The site on tRNA 5-carboxymethoxyuridine methyltransferase posed a problem of mixed chemistry: a binder had to cover hydrophobic side chains scattered over loops and helices while accommodating the acidic and basic groups between them. An 85-residue minibinder was varied against this surface, and each candidate was compared with the working design, the best obtained up to that point. All structures, and all gains or losses in binding, were computed rather than measured.

The target sequence was: MARQLDEQIVGRYPVGQRLRVLDVGMGQGTQALRLARAGHQVTGLERDATMVAAARESLSAEPEGIRDRMRIIEGDGRDTGVHFLPGSFDVVLCHGVLMYVEEPDPLLAGLARMLAPGGLLSLLVRNGDALAMRPGLAADWADALGAFDTTAYRNRLGLDVRADRLGALTATLAGIGAPLQAWYGVRVFTDTAGDEAEVPDDIETLLACEERAGRTDPYRGVAALLHLCGVRG

The starting binder sequence was: MTLKEAEEIIEVFERILGEDDWWYELSKILPKVRLSVKANTFDKKLYEELKEEAEELAEIVGMSKSLTEAVLSWIELTYEEAQRQ

Backbone model:
């Protein structure tokens, strides 16, 4: 996914341009810190206090120039308007958040408002068009058959969560003023890893295969996750 | 297994599975260990709690044997090192 994001940034902004980035649901800050090291001004929003503490610890180990480019806020991704003025960011990331939000449209509208005109919105969601893949490959035929008719699913943690379909999200993004410009698959081959998964012999070739499949039809359509990039008009 | 070897295995699996929603729950355990070591609060009670939390998560999500062994070894070896201080 990081290479997909970098491709979209490079395609839209001159090399070396310092961007204002909002990372909604930043976790322990791995992606946010990578972007700060690349020269961007990054603000991260994360609700979990343990992950905020971990992100602050990682940042404290960085040189002053990088520390000055990153701000960490403990907060809820549904409340971006509480923390920020409209139009404050060139890039907004929201990765792995929408699965846990019952009402995604208000959240997405808030994210679009945080973007400056021409700004990039990056989403990572569970692919609602591919929910049958995991149970089908596991020979759980009743579950696979039922998965065609729903975008609600039980994740591996046993939680009832939601997935998103590309067509529905395309329409939503157009309606909130950040129409879809590009999309990718994430984890085309590796979603079915079970108890028998071992340390891969050649992780670089595995990741190269996932990168190729994630940008190539028809493979990206059955990926476990969708990476969507919208641009505010 | 050494501490470094355990860390390398966890990093390999993170590059593959890090976007999975259950990985977030696993990734919260490791910071709890690291931060408690830094605060000098990583005692036997907390070690046992975090080890049990990792074991329960591994069973619930069906973690591979290799990843499970690396995570549990990392927690144990980190605890042992903290006790030498």
């Amino acid at each position: 996914m990081a290479r997909q994001l970098d491709e979209q940034i490079v395609g839209r902004y001159p090399v070396g341009q310092r961007l204002r980035v909002l990372d909604v649901g930043m976790g322990q800050g791995t992606q946010a810190l990578r972007l700060a090291r690349a020269g961007h001004q990054v603000t991260g929003l994360e609700r979990d206090a343990t992950m905020v503490a971990a992100a602050r610890e990682s940042l404290s180990a960085e040189p002053e120039g990088i520390r000055d480019r990153m701000r960490i806020i403990e907060g809820d991704g549904r409340d971006t308007g509480v923390h920020f003025l409209p139009g404050s960011f060139d890039v907004v990331l929201c990765h792995g958040v929408l699965m846990y939000v019952e009402e995604p449209d208000p959240l997405l509208a808030g994210l679009a408002r945080m973007l400056a005109p021409g700004g990039l919105l990056s989403l990572l969601v569970r692919n609602g068009d591919a929910l049958a893949m995991r149970p089908g490959l596991a020979a759980d035929w009743a579950d696979a058959l039922g998965a065609f008719d729903t975008t609600a699913y039980r994740n591996r943690l046993g939680l009832d969560v939601r997935a998103d379909r590309l067509g529905a999200l395309t329409a939503t993004l157009a309606g909130i003023g950040a129409p879809l410009q590009a999309w990718y698959g994430v984890r085309v081959f590796t979603d079915t890893a079970g108890d028998e998964a071992e340390v891969p012999d050649d992780i670089e070739t595995l990741l190269a295969c996932e990168e190729r499949a994630g940008r190539t039809d028809p493979y990206r359509g059955v990926a476990a996750l969708l990476h969507l990039c919208g641009v505010r008009g | 297994m050494t501490l470094k070897e355990a860390e390398e295995i966890i990093e390999v699996f993170e590059r593959i599975l890090g976007e999975d929603d259950w990985w977030y729950e696993l990734s919260k355990i490791l910071p709890k260990v690291r931060l408690s070591v830094k605060a000098n609060t990583f005692d036997k009670k907390l070690y046992e709690e975090l080890k049990e939390e990792a074991e329960e998560l591994a069973e619930i999500v069906g973690m591979s044997k290799s990843l499970t062994e690396a995570v549990l070894s990392w927690i144990e070896l980190t605890y042992e090192e903290a006790q030498r201080q």

According to the structural model, p.Arg15His/p.Asp20Tyr/p.Asp21Leu/p.Tyr24Arg greatly decreased binding. The binder lost salt bridges from Arg15 to target Glu204 and from Asp20 to target Arg134 and Arg187. At the start of binder helix 2, leucine could not reproduce the hydrogen bonds of Asp21 to target Tyr100 and Asn155, while binder Arg24 paired with target Glu46 but left Met51. The new contacts apparently did not repay these losses, although no single substitution could be blamed.

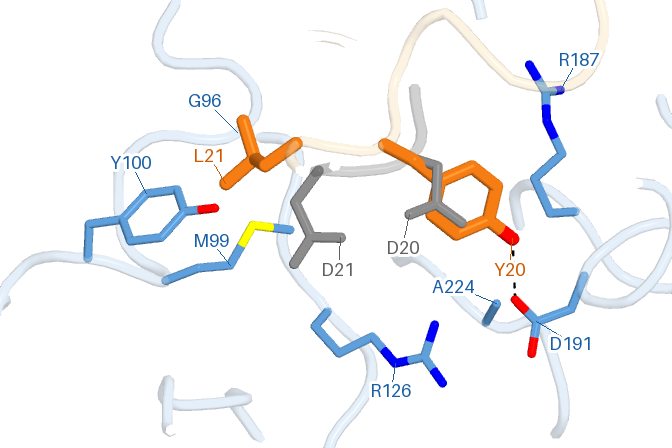
The p.Asp20Tyr/p.Asp21Leu substitutions near target Tyr100, Arg187 and Asp191, with old side chains in gray, new ones in orange and target residues in blue. The close-ups each come from a single predicted structure, whose polar contacts are dashed; the text counts only contacts that most of the models share.

By the model's reckoning, the p.Arg34Met variant bound about as well as the working design and was not retained. This helix 2 arginine had only grazed target Gln28, and methionine found no lasting partner, suggesting a peripheral position.

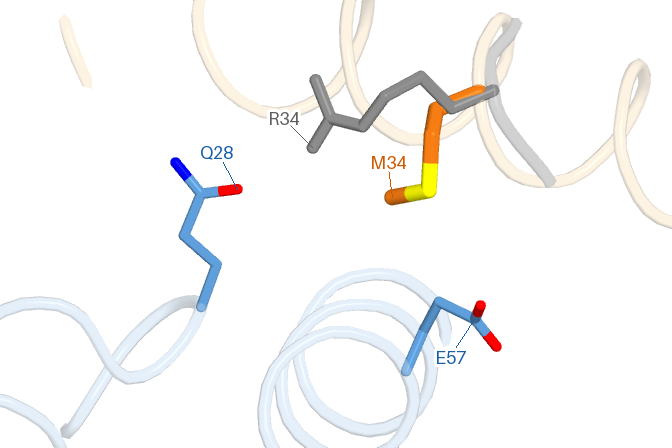
The p.Arg34Met substitution with target Gln28 and Glu57.

Under p.Lys38Arg, predicted affinity held steady. Both side chains lay against target Glu57 and formed a salt bridge with it, so either cation seemed to suit this part of helix 2. Lysine was kept.

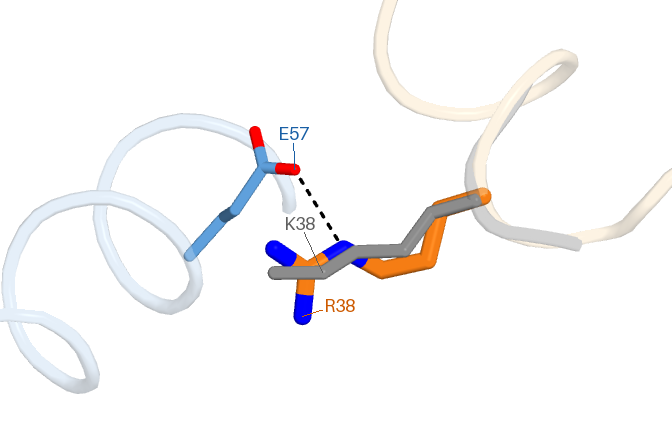
The p.Lys38Arg substitution beside target Glu57.

In the p.Ser66Arg variant, modelled recognition of the target roughly equalled that of the working design, which remained unchanged. The hydrogen bond from this helix 4 serine to target Glu198 disappeared, and arginine merely brushed target Ala197 and Val199. Binder Phe13 and Ser64 also lost contacts, so this edge of the interface appeared to tolerate rearrangement.

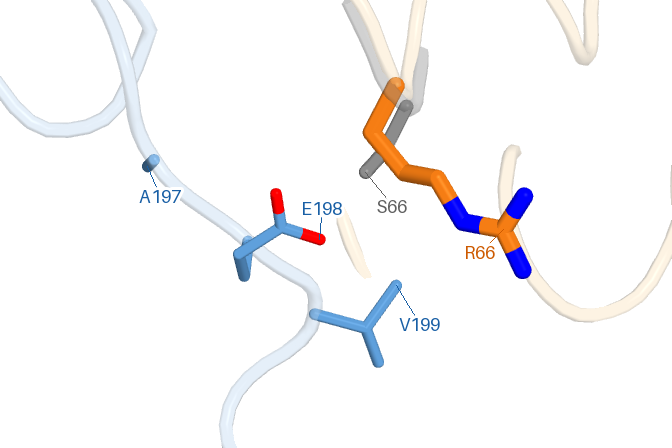
The p.Ser66Arg substitution with target Ala197, Glu198 and Val199.

According to the model, p.Phe13Arg/p.Glu19Asp/p.Lys38Tyr/p.Leu57Phe decreased binding. Binder Arg13 gained a hydrogen bond to the backbone of target Asp195, binder Phe57 settled against target Leu157, and the shortened acid at position 19 still met target Leu124 and Val186. However, tyrosine at position 38 gave up the salt bridge to target Glu57, and helix 1 lost nonpolar contacts with target Val199 and Pro200. The losses may have outweighed the gains, but their separate effects were unresolved.

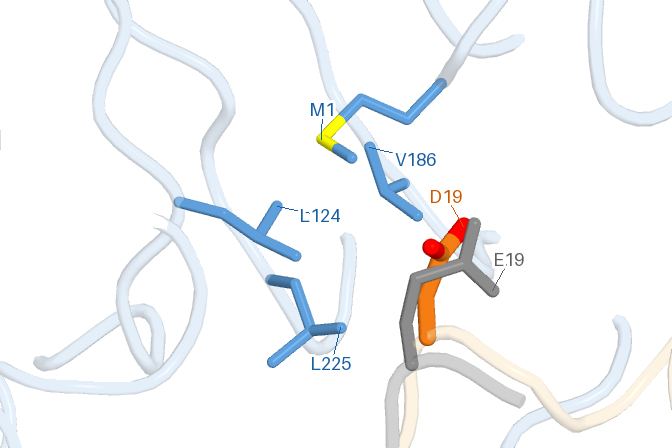
The p.Glu19Asp substitution among target Met1, Leu124, Val186 and Leu225.

The p.Phe13Tyr/p.Leu17Tyr/p.Ile60Leu/p.Ser66Lys variant was computed to be a stronger binder and became the working design. In helix 1, Tyr17 rested against target Arg187, which leucine had scarcely reached, and binder Tyr13 preserved the contact with target Val199. In helix 3, Leu60 met target Leu157 as isoleucine had, whereas binder Lys66 had no persistent partner. Binder Ile16 also shifted from target Pro200 to Val199. An aromatic ring can lie favorably against arginine, but the gain could equally have come from subtler changes in hydrophobic fit.

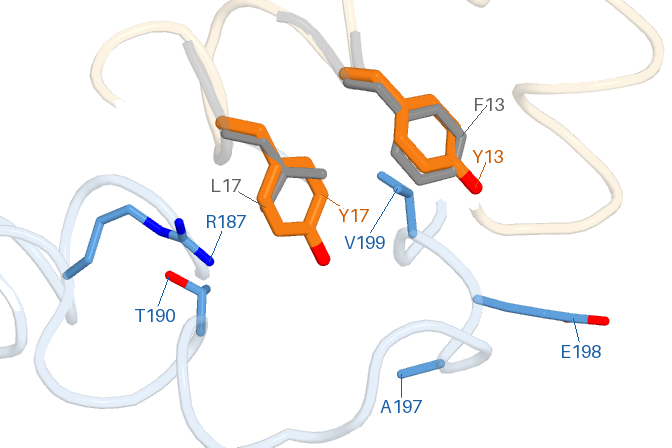
The p.Phe13Tyr/p.Leu17Tyr substitutions with target Arg187, Thr190 and Val199.

Under p.Asp20Glu, computed affinity was essentially unchanged, and aspartate stayed. From the loop between binder helices 1 and 2, the longer acid kept the salt bridge to target Arg187 and added one to Arg126. It also remained close to target Asp191, whose like charge may have limited any benefit.

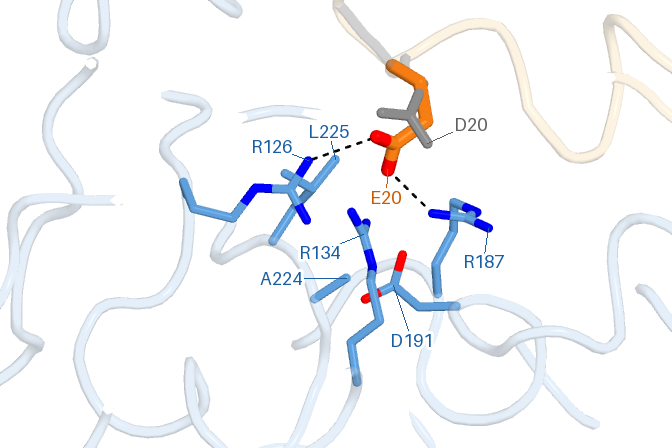
The p.Asp20Glu substitution near target Arg126, Arg134, Arg187 and Asp191.

In the p.Val12Leu/p.Asp21Glu/p.Leu60Ala/p.Gly62Pro variant, predicted recognition was poorer than in the working design. Binder Glu21 retained the charge of aspartate but not its hydrogen bonds to target Tyr100 and Asn155, and alanine at position 60 fell short of target Leu157. Binder Leu12 kept target Ile203 but lost Val199, while the proline gained contact with target Arg156 and Asp195. Disturbed hydrogen-bond geometry and reduced hydrophobic cover were both plausible causes, though neither was isolated.

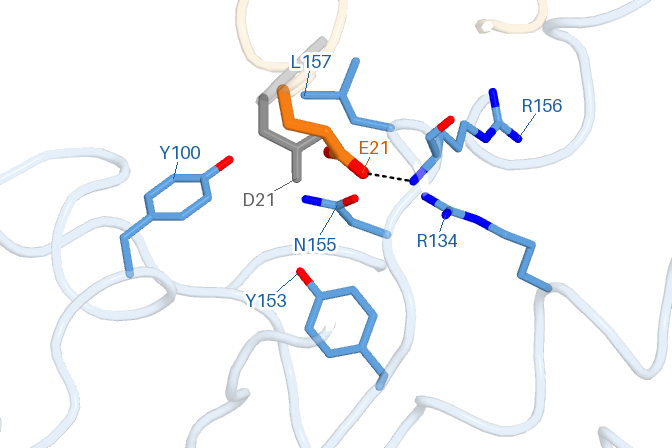
The p.Asp21Glu substitution with target Tyr100, Asn155 and Leu157.

According to the structural model, p.Val12Asn left binding largely unaffected, and it was not adopted. Valine in helix 1 had touched target Val199 and Ile203. Asparagine kept the latter and hydrogen-bonded to the backbone of target Asp201, apparently an even exchange of nonpolar for polar contact.

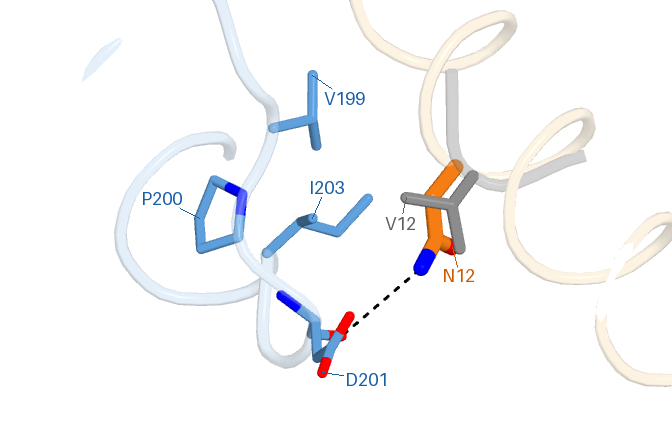
The p.Val12Asn substitution beside target Val199, Asp201 and Ile203.

By the model's reckoning, the p.Pro31Asn variant was a stronger binder, and it became the new working design. Asparagine maintained the contact with target Ala54 and added a hydrogen bond to target Gln28. Nearby, binder Leu35 moved from target Glu57 to Ala54, and binder Lys32 left target Thr50. The gain may have reflected the new bond, the removal of a proline from within helix 2, or both, since proline lacks the backbone amide hydrogen that a regular helix uses.

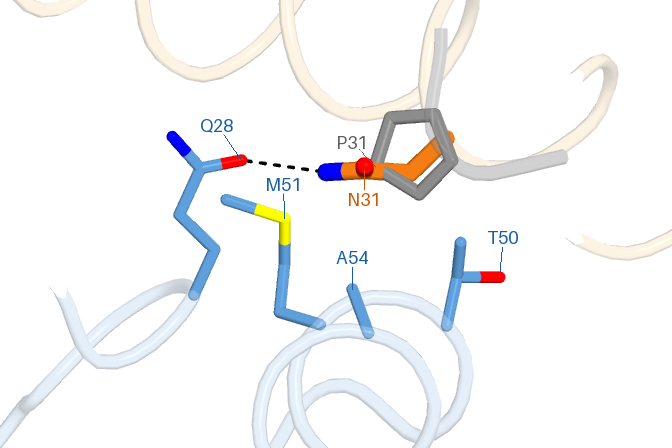
The p.Pro31Asn substitution with target Gln28, Thr50, Met51 and Ala54.

Under p.Leu60Tyr, expected affinity held steady, and leucine was retained. The ring spread beyond target Leu157 to Arg156 and Gly158, but binder Asp21 lost its hydrogen bond to target Tyr100 and its close fit against Asn155. Broader coverage at one point may have been offset at the other.

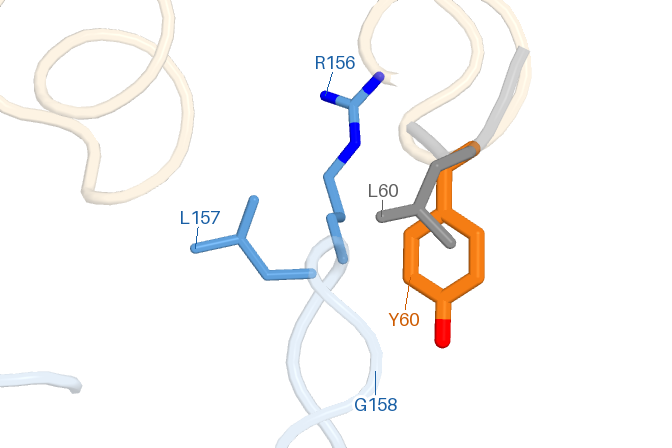
The p.Leu60Tyr substitution against target Arg156, Leu157 and Gly158.

In the p.Tyr17Phe variant, modelled recognition about matched that of the working design. Phenylalanine lay against target Arg187 as tyrosine had, implying that the hydroxyl contributed little. Tyrosine remained in place.

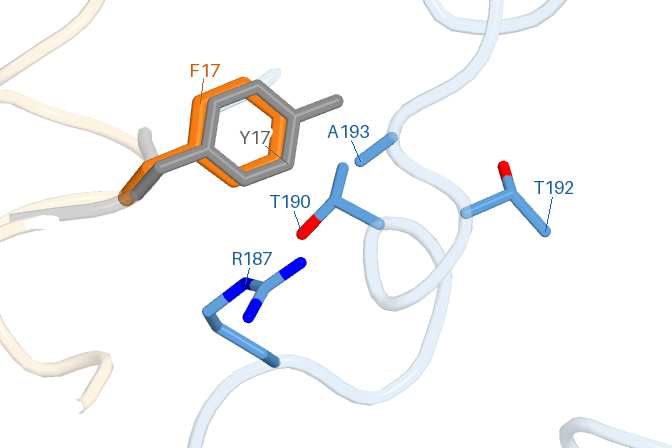
The p.Tyr17Phe substitution near target Arg187 and Thr190.

The model indicated that p.Asp20Glu/p.Glu49Lys/p.Lys66Arg/p.Glu69Asp left binding much as it was, and the candidate was set aside. In this background either acid at binder position 20 bridged target Arg126 and Arg187. Binder positions 49 and 69 had no stable target contact before or after, and Arg66 only skimmed target Val199, consistent with an interface that had hardly changed.

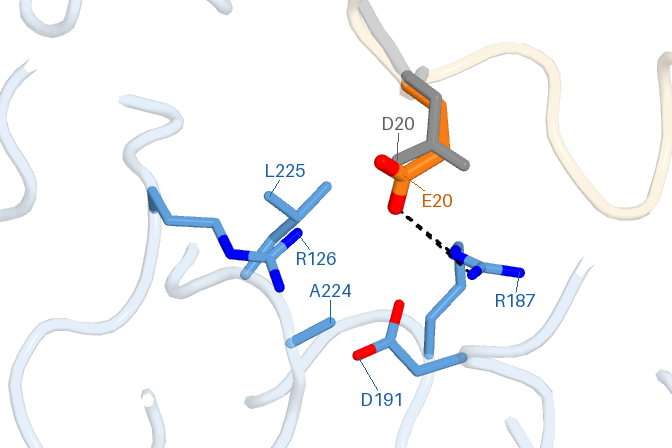
The p.Asp20Glu substitution with target Arg126, Arg187 and Asp191.

The p.Tyr13Phe/p.Tyr17Leu/p.Asn31Pro/p.Leu60Ile variant was predicted to be a far weaker binder than the working design. It restored the starting sequence except for Lys66, so that lysine alone evidently could not sustain the earlier gains. Proline returned to helix 2 at the expense of the hydrogen bond to target Gln28, and binder positions 13 and 17 kept only glancing contact with target Val199 and Arg187, respectively. Binder Ile60 still met target Leu157. The penalty agreed with the earlier advantage of Asn31, although the other reversions could have shared in it.

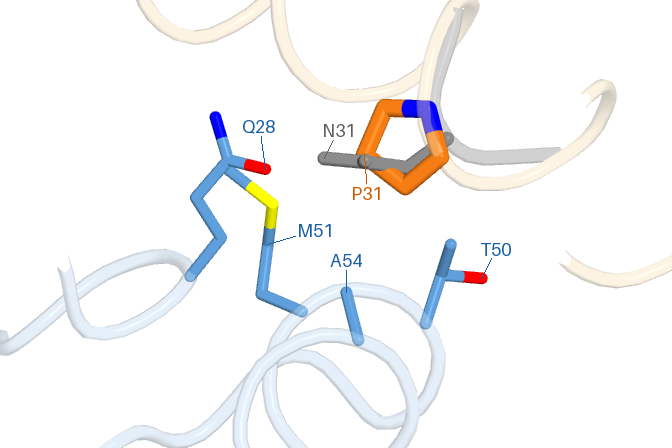
The p.Asn31Pro substitution with target Gln28, Thr50, Met51 and Ala54.

Under p.Tyr17Leu alone, predicted affinity stayed about level, and the working design was kept. Leucine again made only marginal contact with target Arg187 and Thr190. The ring's contact with that arginine therefore seemed dispensable, and its loss could not by itself explain the preceding decline.

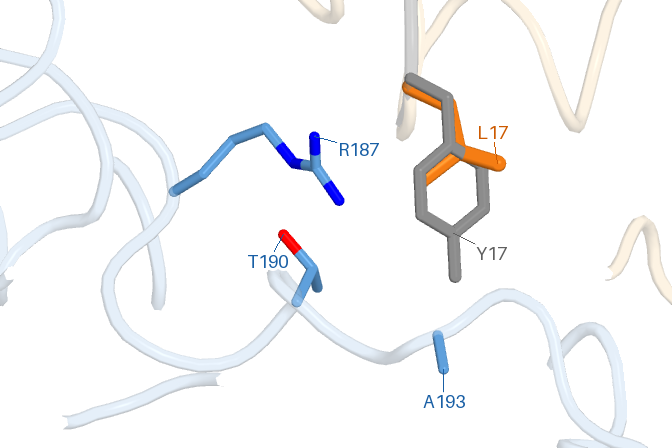
The p.Tyr17Leu substitution near target Arg187, Thr190 and Ala193.

The best design overall carried p.Phe13Tyr/p.Leu17Tyr/p.Pro31Asn/p.Ile60Leu/p.Ser66Lys. It was predicted to bind far better than the starting minibinder, and its interface was modelled with confidence.

Its sequence was: MTLKEAEEIIEVYERIYGEDDWWYELSKILNKVRLSVKANTFDKKLYEELKEEAEELAELVGMSKKLTEAVLSWIELTYEEAQRQ

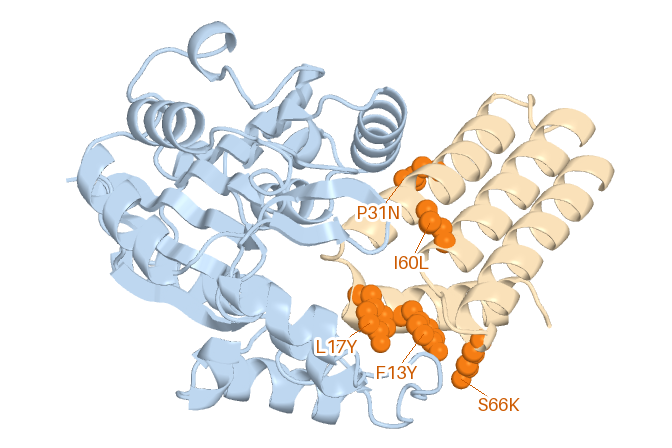
The final complex, with the target in pale blue, the binder in pale orange and side chains differing from the start as orange spheres.

Taken together, the predictions favored a binder that covered the target's hydrophobic patches and placed matching polar groups between them. In helix 1, Val12, Tyr13 and Ile16 covered the region of target Val199 and Ile203, with binder Arg15 pairing with target Glu204. Binder Trp22, Leu60 and Val61 supplied nonpolar bulk around target Leu157. Between these patches, an acid of either length at binder position 20 met target Arg126 and Arg187, and binder Asp21 hydrogen-bonded to target Tyr100 and Asn155. Along helix 2, Tyr24, Lys28 and a cation at position 38 engaged target Glu46, Asp48 and Glu57, respectively. Asparagine in place of proline at position 31, facing target Gln28, was the only substitution predicted to improve binding on its own.

The predictions disfavored proline at binder position 31 and, on the less direct evidence of combined substitutions, removing the charges at positions 15, 20, 21 and 38, lengthening Asp21 or shrinking Leu60 to alanine. Binder positions 17, 34 and 66 accepted the single replacements examined, and extra contacts from larger side chains at positions 20 and 60 brought no computed advantage.